Shaping a minibinder against a DUF2147 protein

The target is a DUF2147 domain-containing protein from Elstera litoralis, possibly just one domain of it. The site lies mostly on strands, where hydrophobic side chains are flanked by charged ones.

Target sequence: MMRKLALAALSGLFMSTAALAAGSPADLSAQWLTEGGKSRVEIGACPNAPTQLCGKIVWLREPTNPDGSAKVDKENSDETLKKRPILGLQMLRDFKWDGEKWDDGYIYNPEDGKEYDSVIRIKGPGELEVKGCVLFICKRQAWTDPKKGS

Starting binder, 92 residues: MLELIKFKLENRPKGLPDIKNAEDLEEYLKSIGFDEIEHIRAEVFKNDDNGDIYFVAPFELGGKRYDLAFNPTDGELQVAPVKDPDELKEEQ

Predicted complex (target, then binder):
Amino acid sequence: MMRKLALAALSGLFMSTAALAAGSPADLSAQWLTEGGKSRVEIGACPNAPTQLCGKIVWLREPTNPDGSAKVDKENSDETLKKRPILGLQMLRDFKWDGEKWDDGYIYNPEDGKEYDSVIRIKGPGELEVKGCVLFICKRQAWTDPKKGS
Amino acid sequence: MLELIKFKLENRPKGLPDIKNAEDLEEYLKSIGFDEIEHIRAEVFKNDDNGDIYFVAPFELGGKRYDLAFNPTDGELQVAPVKDPDELKEEQ
């Protein structure tokens, strides 16, 4: 039976899993709940760079201060930016797919007014690891899509 | 100015300083030539990549902002400039 080689050629179809290495902002397009449940970030393509990830704050669990005023970007070092709302604020920018992870990006933390080097990894259905770093000192957060993973 | 900061750190006295808190770190930095640092406020950070504890302290020198990181286990000091969020200016 000289035709058994044709069945071995069908096994080669598993080698086309290279498509798993492709990354597009559409893969992460969703509203993601940040660790601790305090906000949701809408991830998508950057406006001026459609292959890069950006993200903006679209929901806050506590949108107002105790005195009833809206939360603003008060910790920003630029006095002209301190009064802008937290809602709608761009939190994620410039992430590039490197074949494994979304790298070389930045995450802005309005609690301290600082931007950090950042990496986003897909950990499973509806789960991201979002890392923010100063120098080599990193903090990791689990962000979730409540429509998936649970 | 970053190179001058790095030079002072590289040429600091050898030995592991006994730094337990932000006040100890401030006194230490002044002792090695950072006299112009005022109102240092170090925070304790755990590095999730290696599990180590660091003191991370913002400071300003020559009108520019920096973050200094100190590892109390091995006495390593590192410094980097603070990044401004440029895309926020572009969005207005």

All structures and binding outcomes here are computational predictions, computed rather than measured.

At the start, binder residues N47, D48 and D49 form polar contacts along target residues 131 to 140, while the binder's Y54, V56, D67, Q78 and A80 lie against the hydrophobic stretch from target V134 to I137. Each mutant is made from the best design so far, the incumbent, and compared with it.

What does K46Q do in the binder's first strand?

Result: The modelled interaction gets weaker. The lysine only grazes target C138 and K139, yet with glutamine the binder has no reliable placement. Such marginal contacts do not explain the loss.

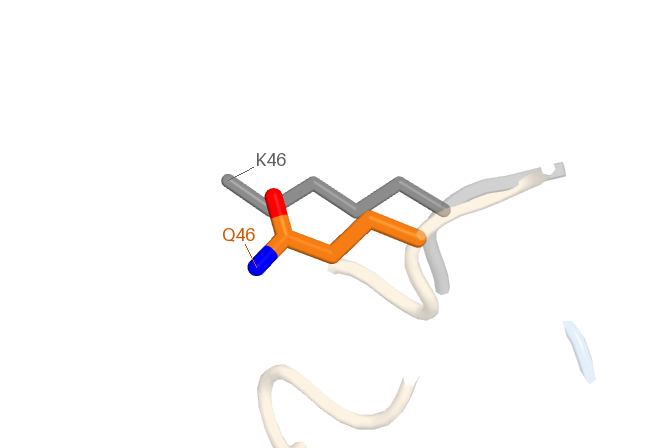
K46Q, with no target residue near enough to draw; close-ups show the old side chain in gray, the new in orange and target residues in blue. Only one of the repeated predictions is pictured each time, with dashes for its possible hydrogen bonds; a bond that most other predictions lack is treated as absent in the text.

How does E87W fare in the third helix?

Result: Predicted binding is about unchanged. The glutamate has no lasting contact, whereas tryptophan rests on target Q90, and binder R65 now meets target S77. Extra contact need not mean a better design, and the incumbent stays.

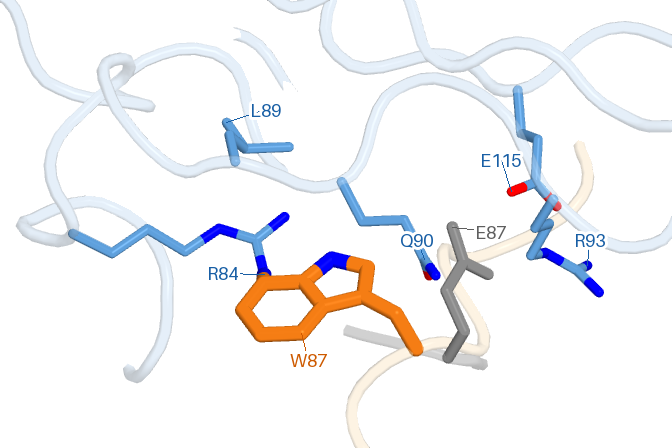
E87W with target R84, L89, Q90, R93 and E115.

What happens with D48Y, in the loop after the first strand?

Result: It is expected to hurt. Binder D48 pairs its backbone with that of target C138, lies against target K139 and R140, and hydrogen-bonds to R140 through both backbone and side chain. With tyrosine, no dependable pose emerges. A bulky, neutral ring plausibly cannot fit this network.

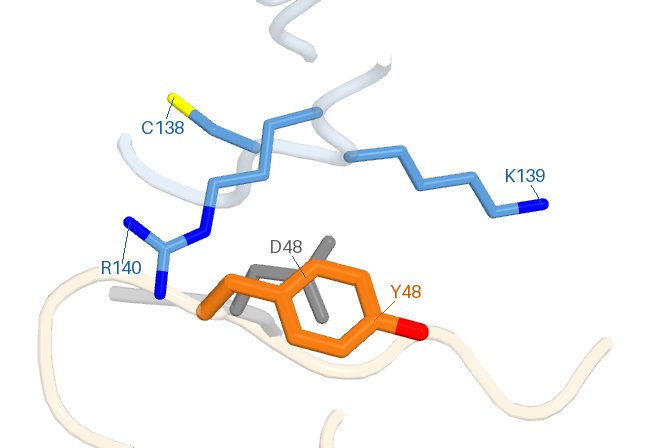
D48Y with target C138, K139 and R140.

What of D49E+E87L+E91D, spanning that loop and the third helix?

Result: The calculation is essentially indifferent, so the incumbent stands. Like the aspartate, binder E49 forms salt bridges with target K131 and R140 and touches target C138. Those long, flexible basic side chains can probably accommodate either acid. Neither helix position makes steady contact, before or after.

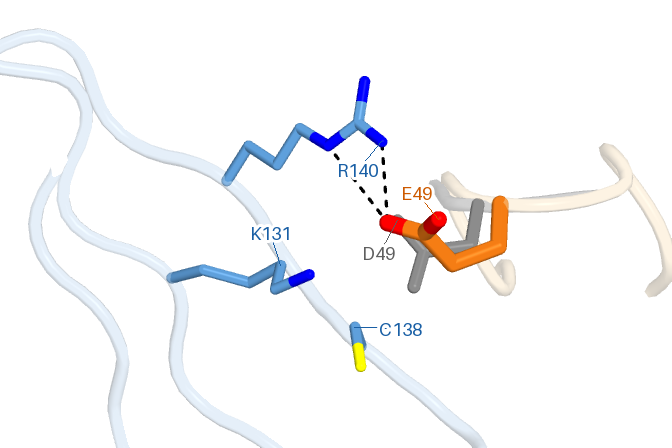
D49E with target K131, C138 and R140.

How does the same exchange play out next door, as D48E?

Result: It is predicted to weaken binding. The charge survives, but the aspartate's hydrogen bonds to target C138 and R140 give way to an uncertain pose. Taken with the tyrosine, this suggests that position 48 needs the short reach of aspartate, since bonds to backbone demand precise geometry.

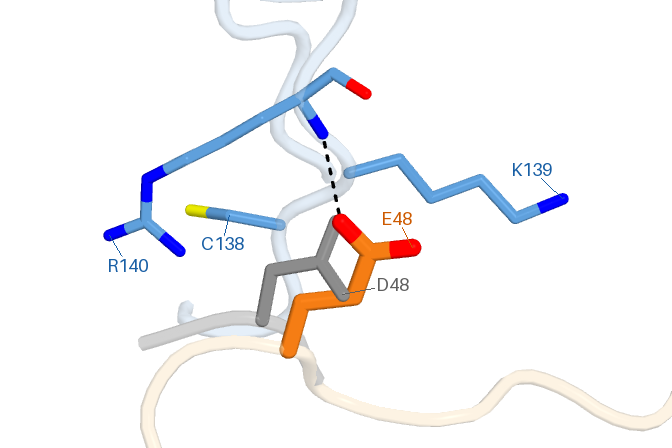
D48E with target C138, K139 and R140.

What follows from N50I+R65Y+A80V, in the loop and the third and fourth strands?

Result: The set is disfavored by the calculation. Of the original residues, only A80 has a steady contact, with target L135, and the mutant cannot be placed with confidence. Valine might crowd that spot, but the three effects cannot be separated.

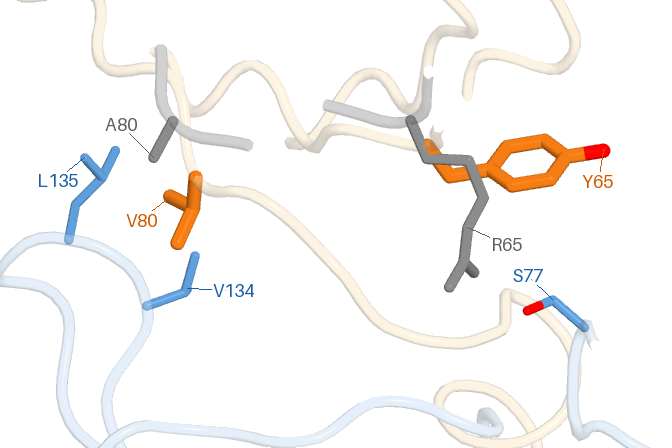
A80V and R65Y laid onto the incumbent's pose, with target S77, V134 and L135.

And K46N+D48A+L88H, in the first strand, loop and third helix?

Result: The modelled interaction weakens, and the pose becomes unreliable. Alanine cannot make the aspartate's side-chain bond to the backbone of target R140, which fits the earlier losses at position 48. Still, K46 changes too, as does the non-contacting L88, so no single mutation takes the blame.

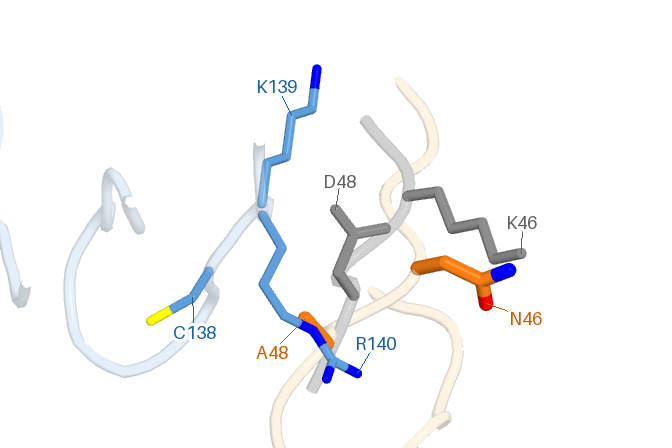
D48A and K46N with target C138, K139 and R140.

What does N47D do at the end of the first strand?

Result: This mutation is expected to hurt. The asparagine hydrogen-bonds to the backbone of target F136 and C138 and leans on target I137, while the aspartate version finds no convincing pose. Aspartate has nearly the same shape but lacks the amide's hydrogen-bond donor, a likely reason.

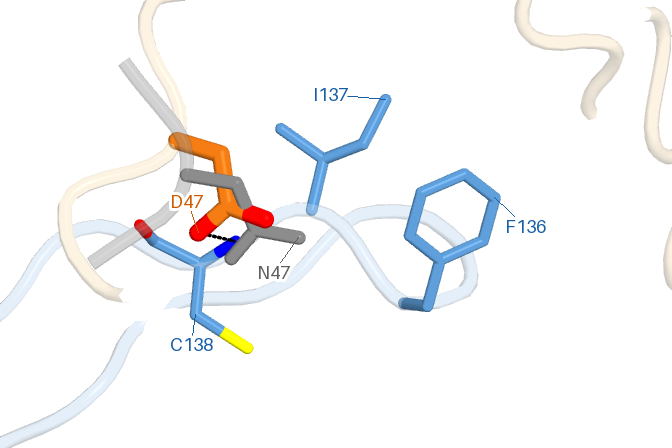
N47D with target F136, I137 and C138.

How does D49Y+Q78N+E87N compare, across the loop, fourth strand and third helix?

Result: Predicted binding falls, with no trustworthy placement. Tyrosine cannot form D49's salt bridges to target K131 and R140, and asparagine is shorter than Q78, which rests on target F136. E87 has no steady contact to lose. The missing acid is a reasonable suspect, though it is not tested alone.

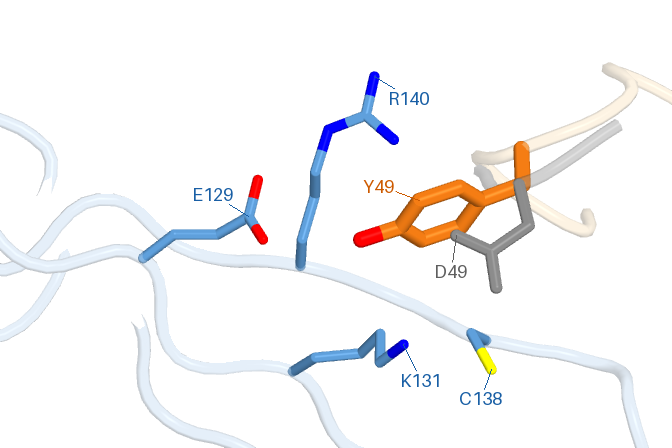
D49Y with target E129, K131, C138 and R140.

What about Q78R in the fourth strand?

Result: The modelled interaction holds roughly level. The pose shifts, but arginine lies against target F136 as glutamine does, perhaps because either long side chain can cover the ring. The mutation is not kept.

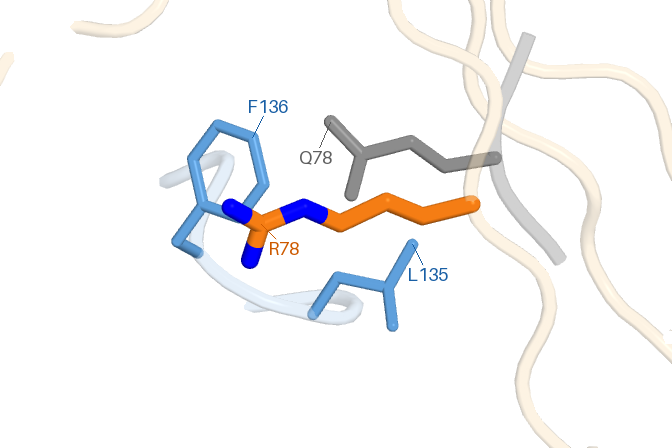
Q78R with target L135 and F136.

What does P58Y bring to the second strand?

Result: It is favored by the calculation and becomes the incumbent. Proline makes no steady contact, whereas tyrosine reaches target V134, although binder A80 loses touch with target L135. Covering the valine probably helps, and removing a proline may also suit the strand.

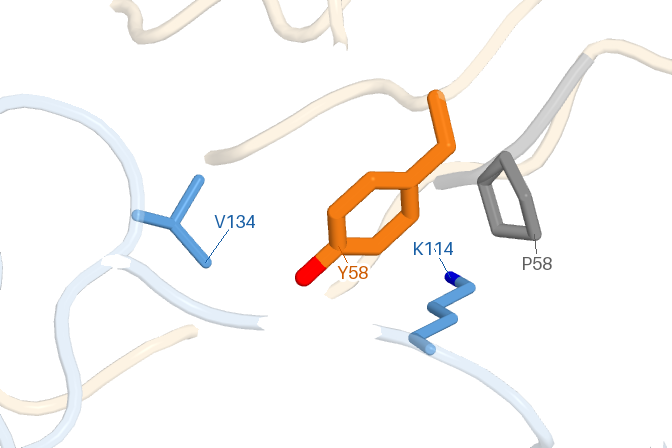
P58Y with target K114 and V134.

What happens with E43W+F45M+D67Q, in the first and third strands?

Result: The modelled interaction gets much stronger, and all three mutations are carried forward. Where E43 has no regular partner, tryptophan lies against target K114, Y116 and V134. M45 keeps the phenylalanine's contacts with target I137 and K139 and adds Y116, V134 and C138. Position 67 trades contact with target V134 for packing on L135 and a hydrogen bond to its backbone.

Elsewhere, binder Y58 gains a hydrogen bond to the backbone of target E115, and binder P85 meets target R93. A broad ring beside a flexible methionine plausibly covers the hydrophobic patch better, but the gain belongs to the set.

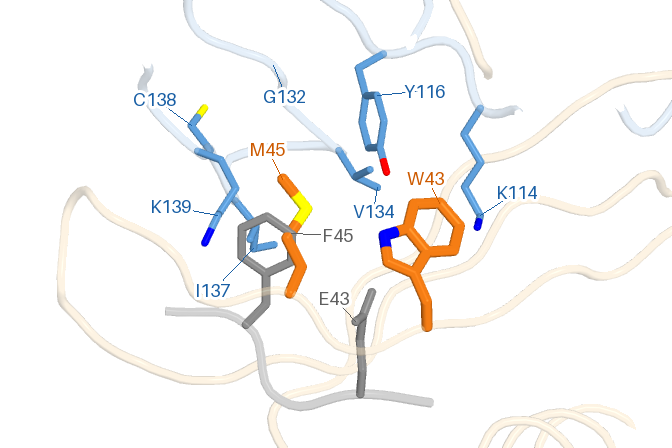
F45M and E43W with target K114, Y116, V134, I137, C138 and K139.

How does the new incumbent respond to W43M?

Result: The change is predicted to weaken binding greatly. Methionine retains only target Y116, losing K114 and V134. Binder M45 also loses target Y116, and added packing of binder D48 on target R140 does not compensate. Tryptophan therefore matters in this design and stays, probably because its wide ring spans several residues at once.

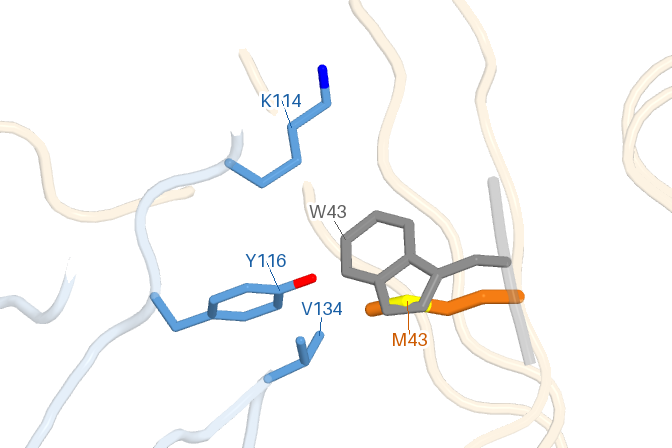
W43M with target K114, Y116 and V134.

What of V82R, in the loop after the fourth strand?

Result: It is expected to help, and it joins the incumbent. Valine has no steady partner, while arginine just brushes target E115. Attraction between opposite charges may contribute, but so faint a contact leaves the explanation uncertain.

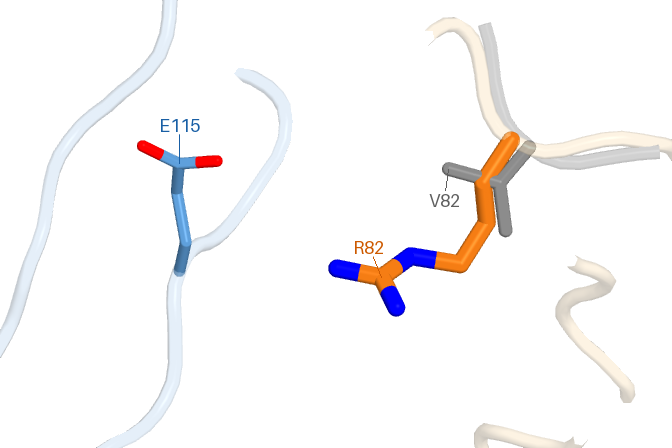
V82R with target E115.

What does P85A do in the third helix?

Result: Predicted binding hardly moves, so the proline stays. It skims target R93 and Y106, and alanine skims target R93 and E115. Neither appears to bear much load.

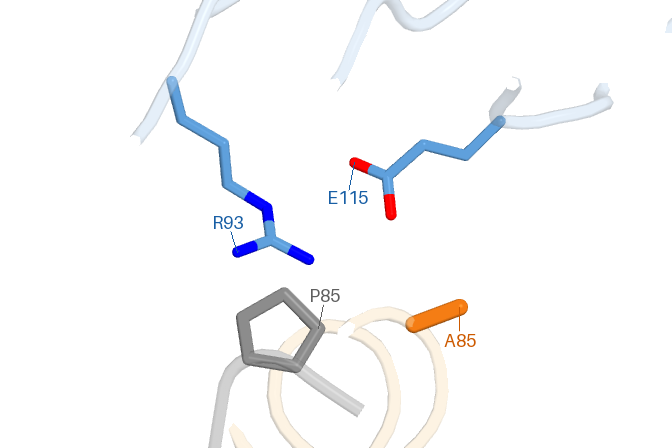
P85A, the old binder laid onto the new pose, with target R93 and E115.

The best design carries E43W+F45M+P58Y+D67Q+V82R. The calculation favors it strongly over the start and models its interface with confidence.

Final sequence: MLELIKFKLENRPKGLPDIKNAEDLEEYLKSIGFDEIEHIRAWVMKNDDNGDIYFVAYFELGGKRYQLAFNPTDGELQVAPRKDPDELKEEQ

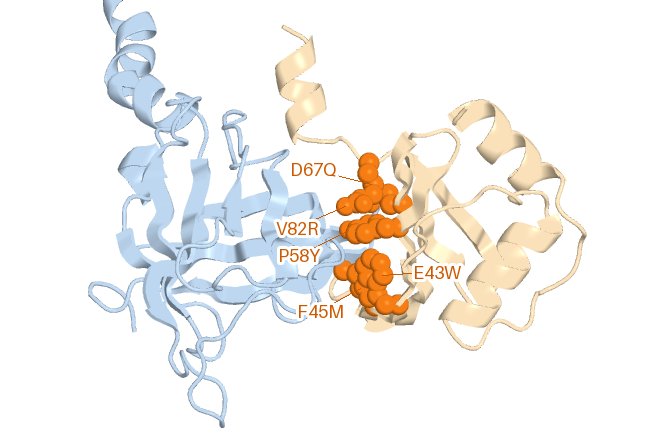
The final complex, with the target pale blue, the binder pale orange and side chains that differ from the start as orange spheres.

What, then, does this target want? The predictions favor broad coverage of target Y116, V134 and I137, with tryptophan at binder position 43 supported by M45, V56 and Y58. Binder Y54, Q67 and Q78 cover target L135 to I137, and arginine is tolerated at 78. Arginine is preferred to valine at 82, near target E115.

Along the target's 131 to 140 segment, the predictions favor precise polar partners on the binder: an amide at 47 and aspartate at 48 for backbone hydrogen bonds, and either acid at 49 for target K131 and R140. They argue against replacing the binder's K46, N47 or D48, even conservatively, and against shrinking W43. The changes tried in its third helix offer no predicted gain.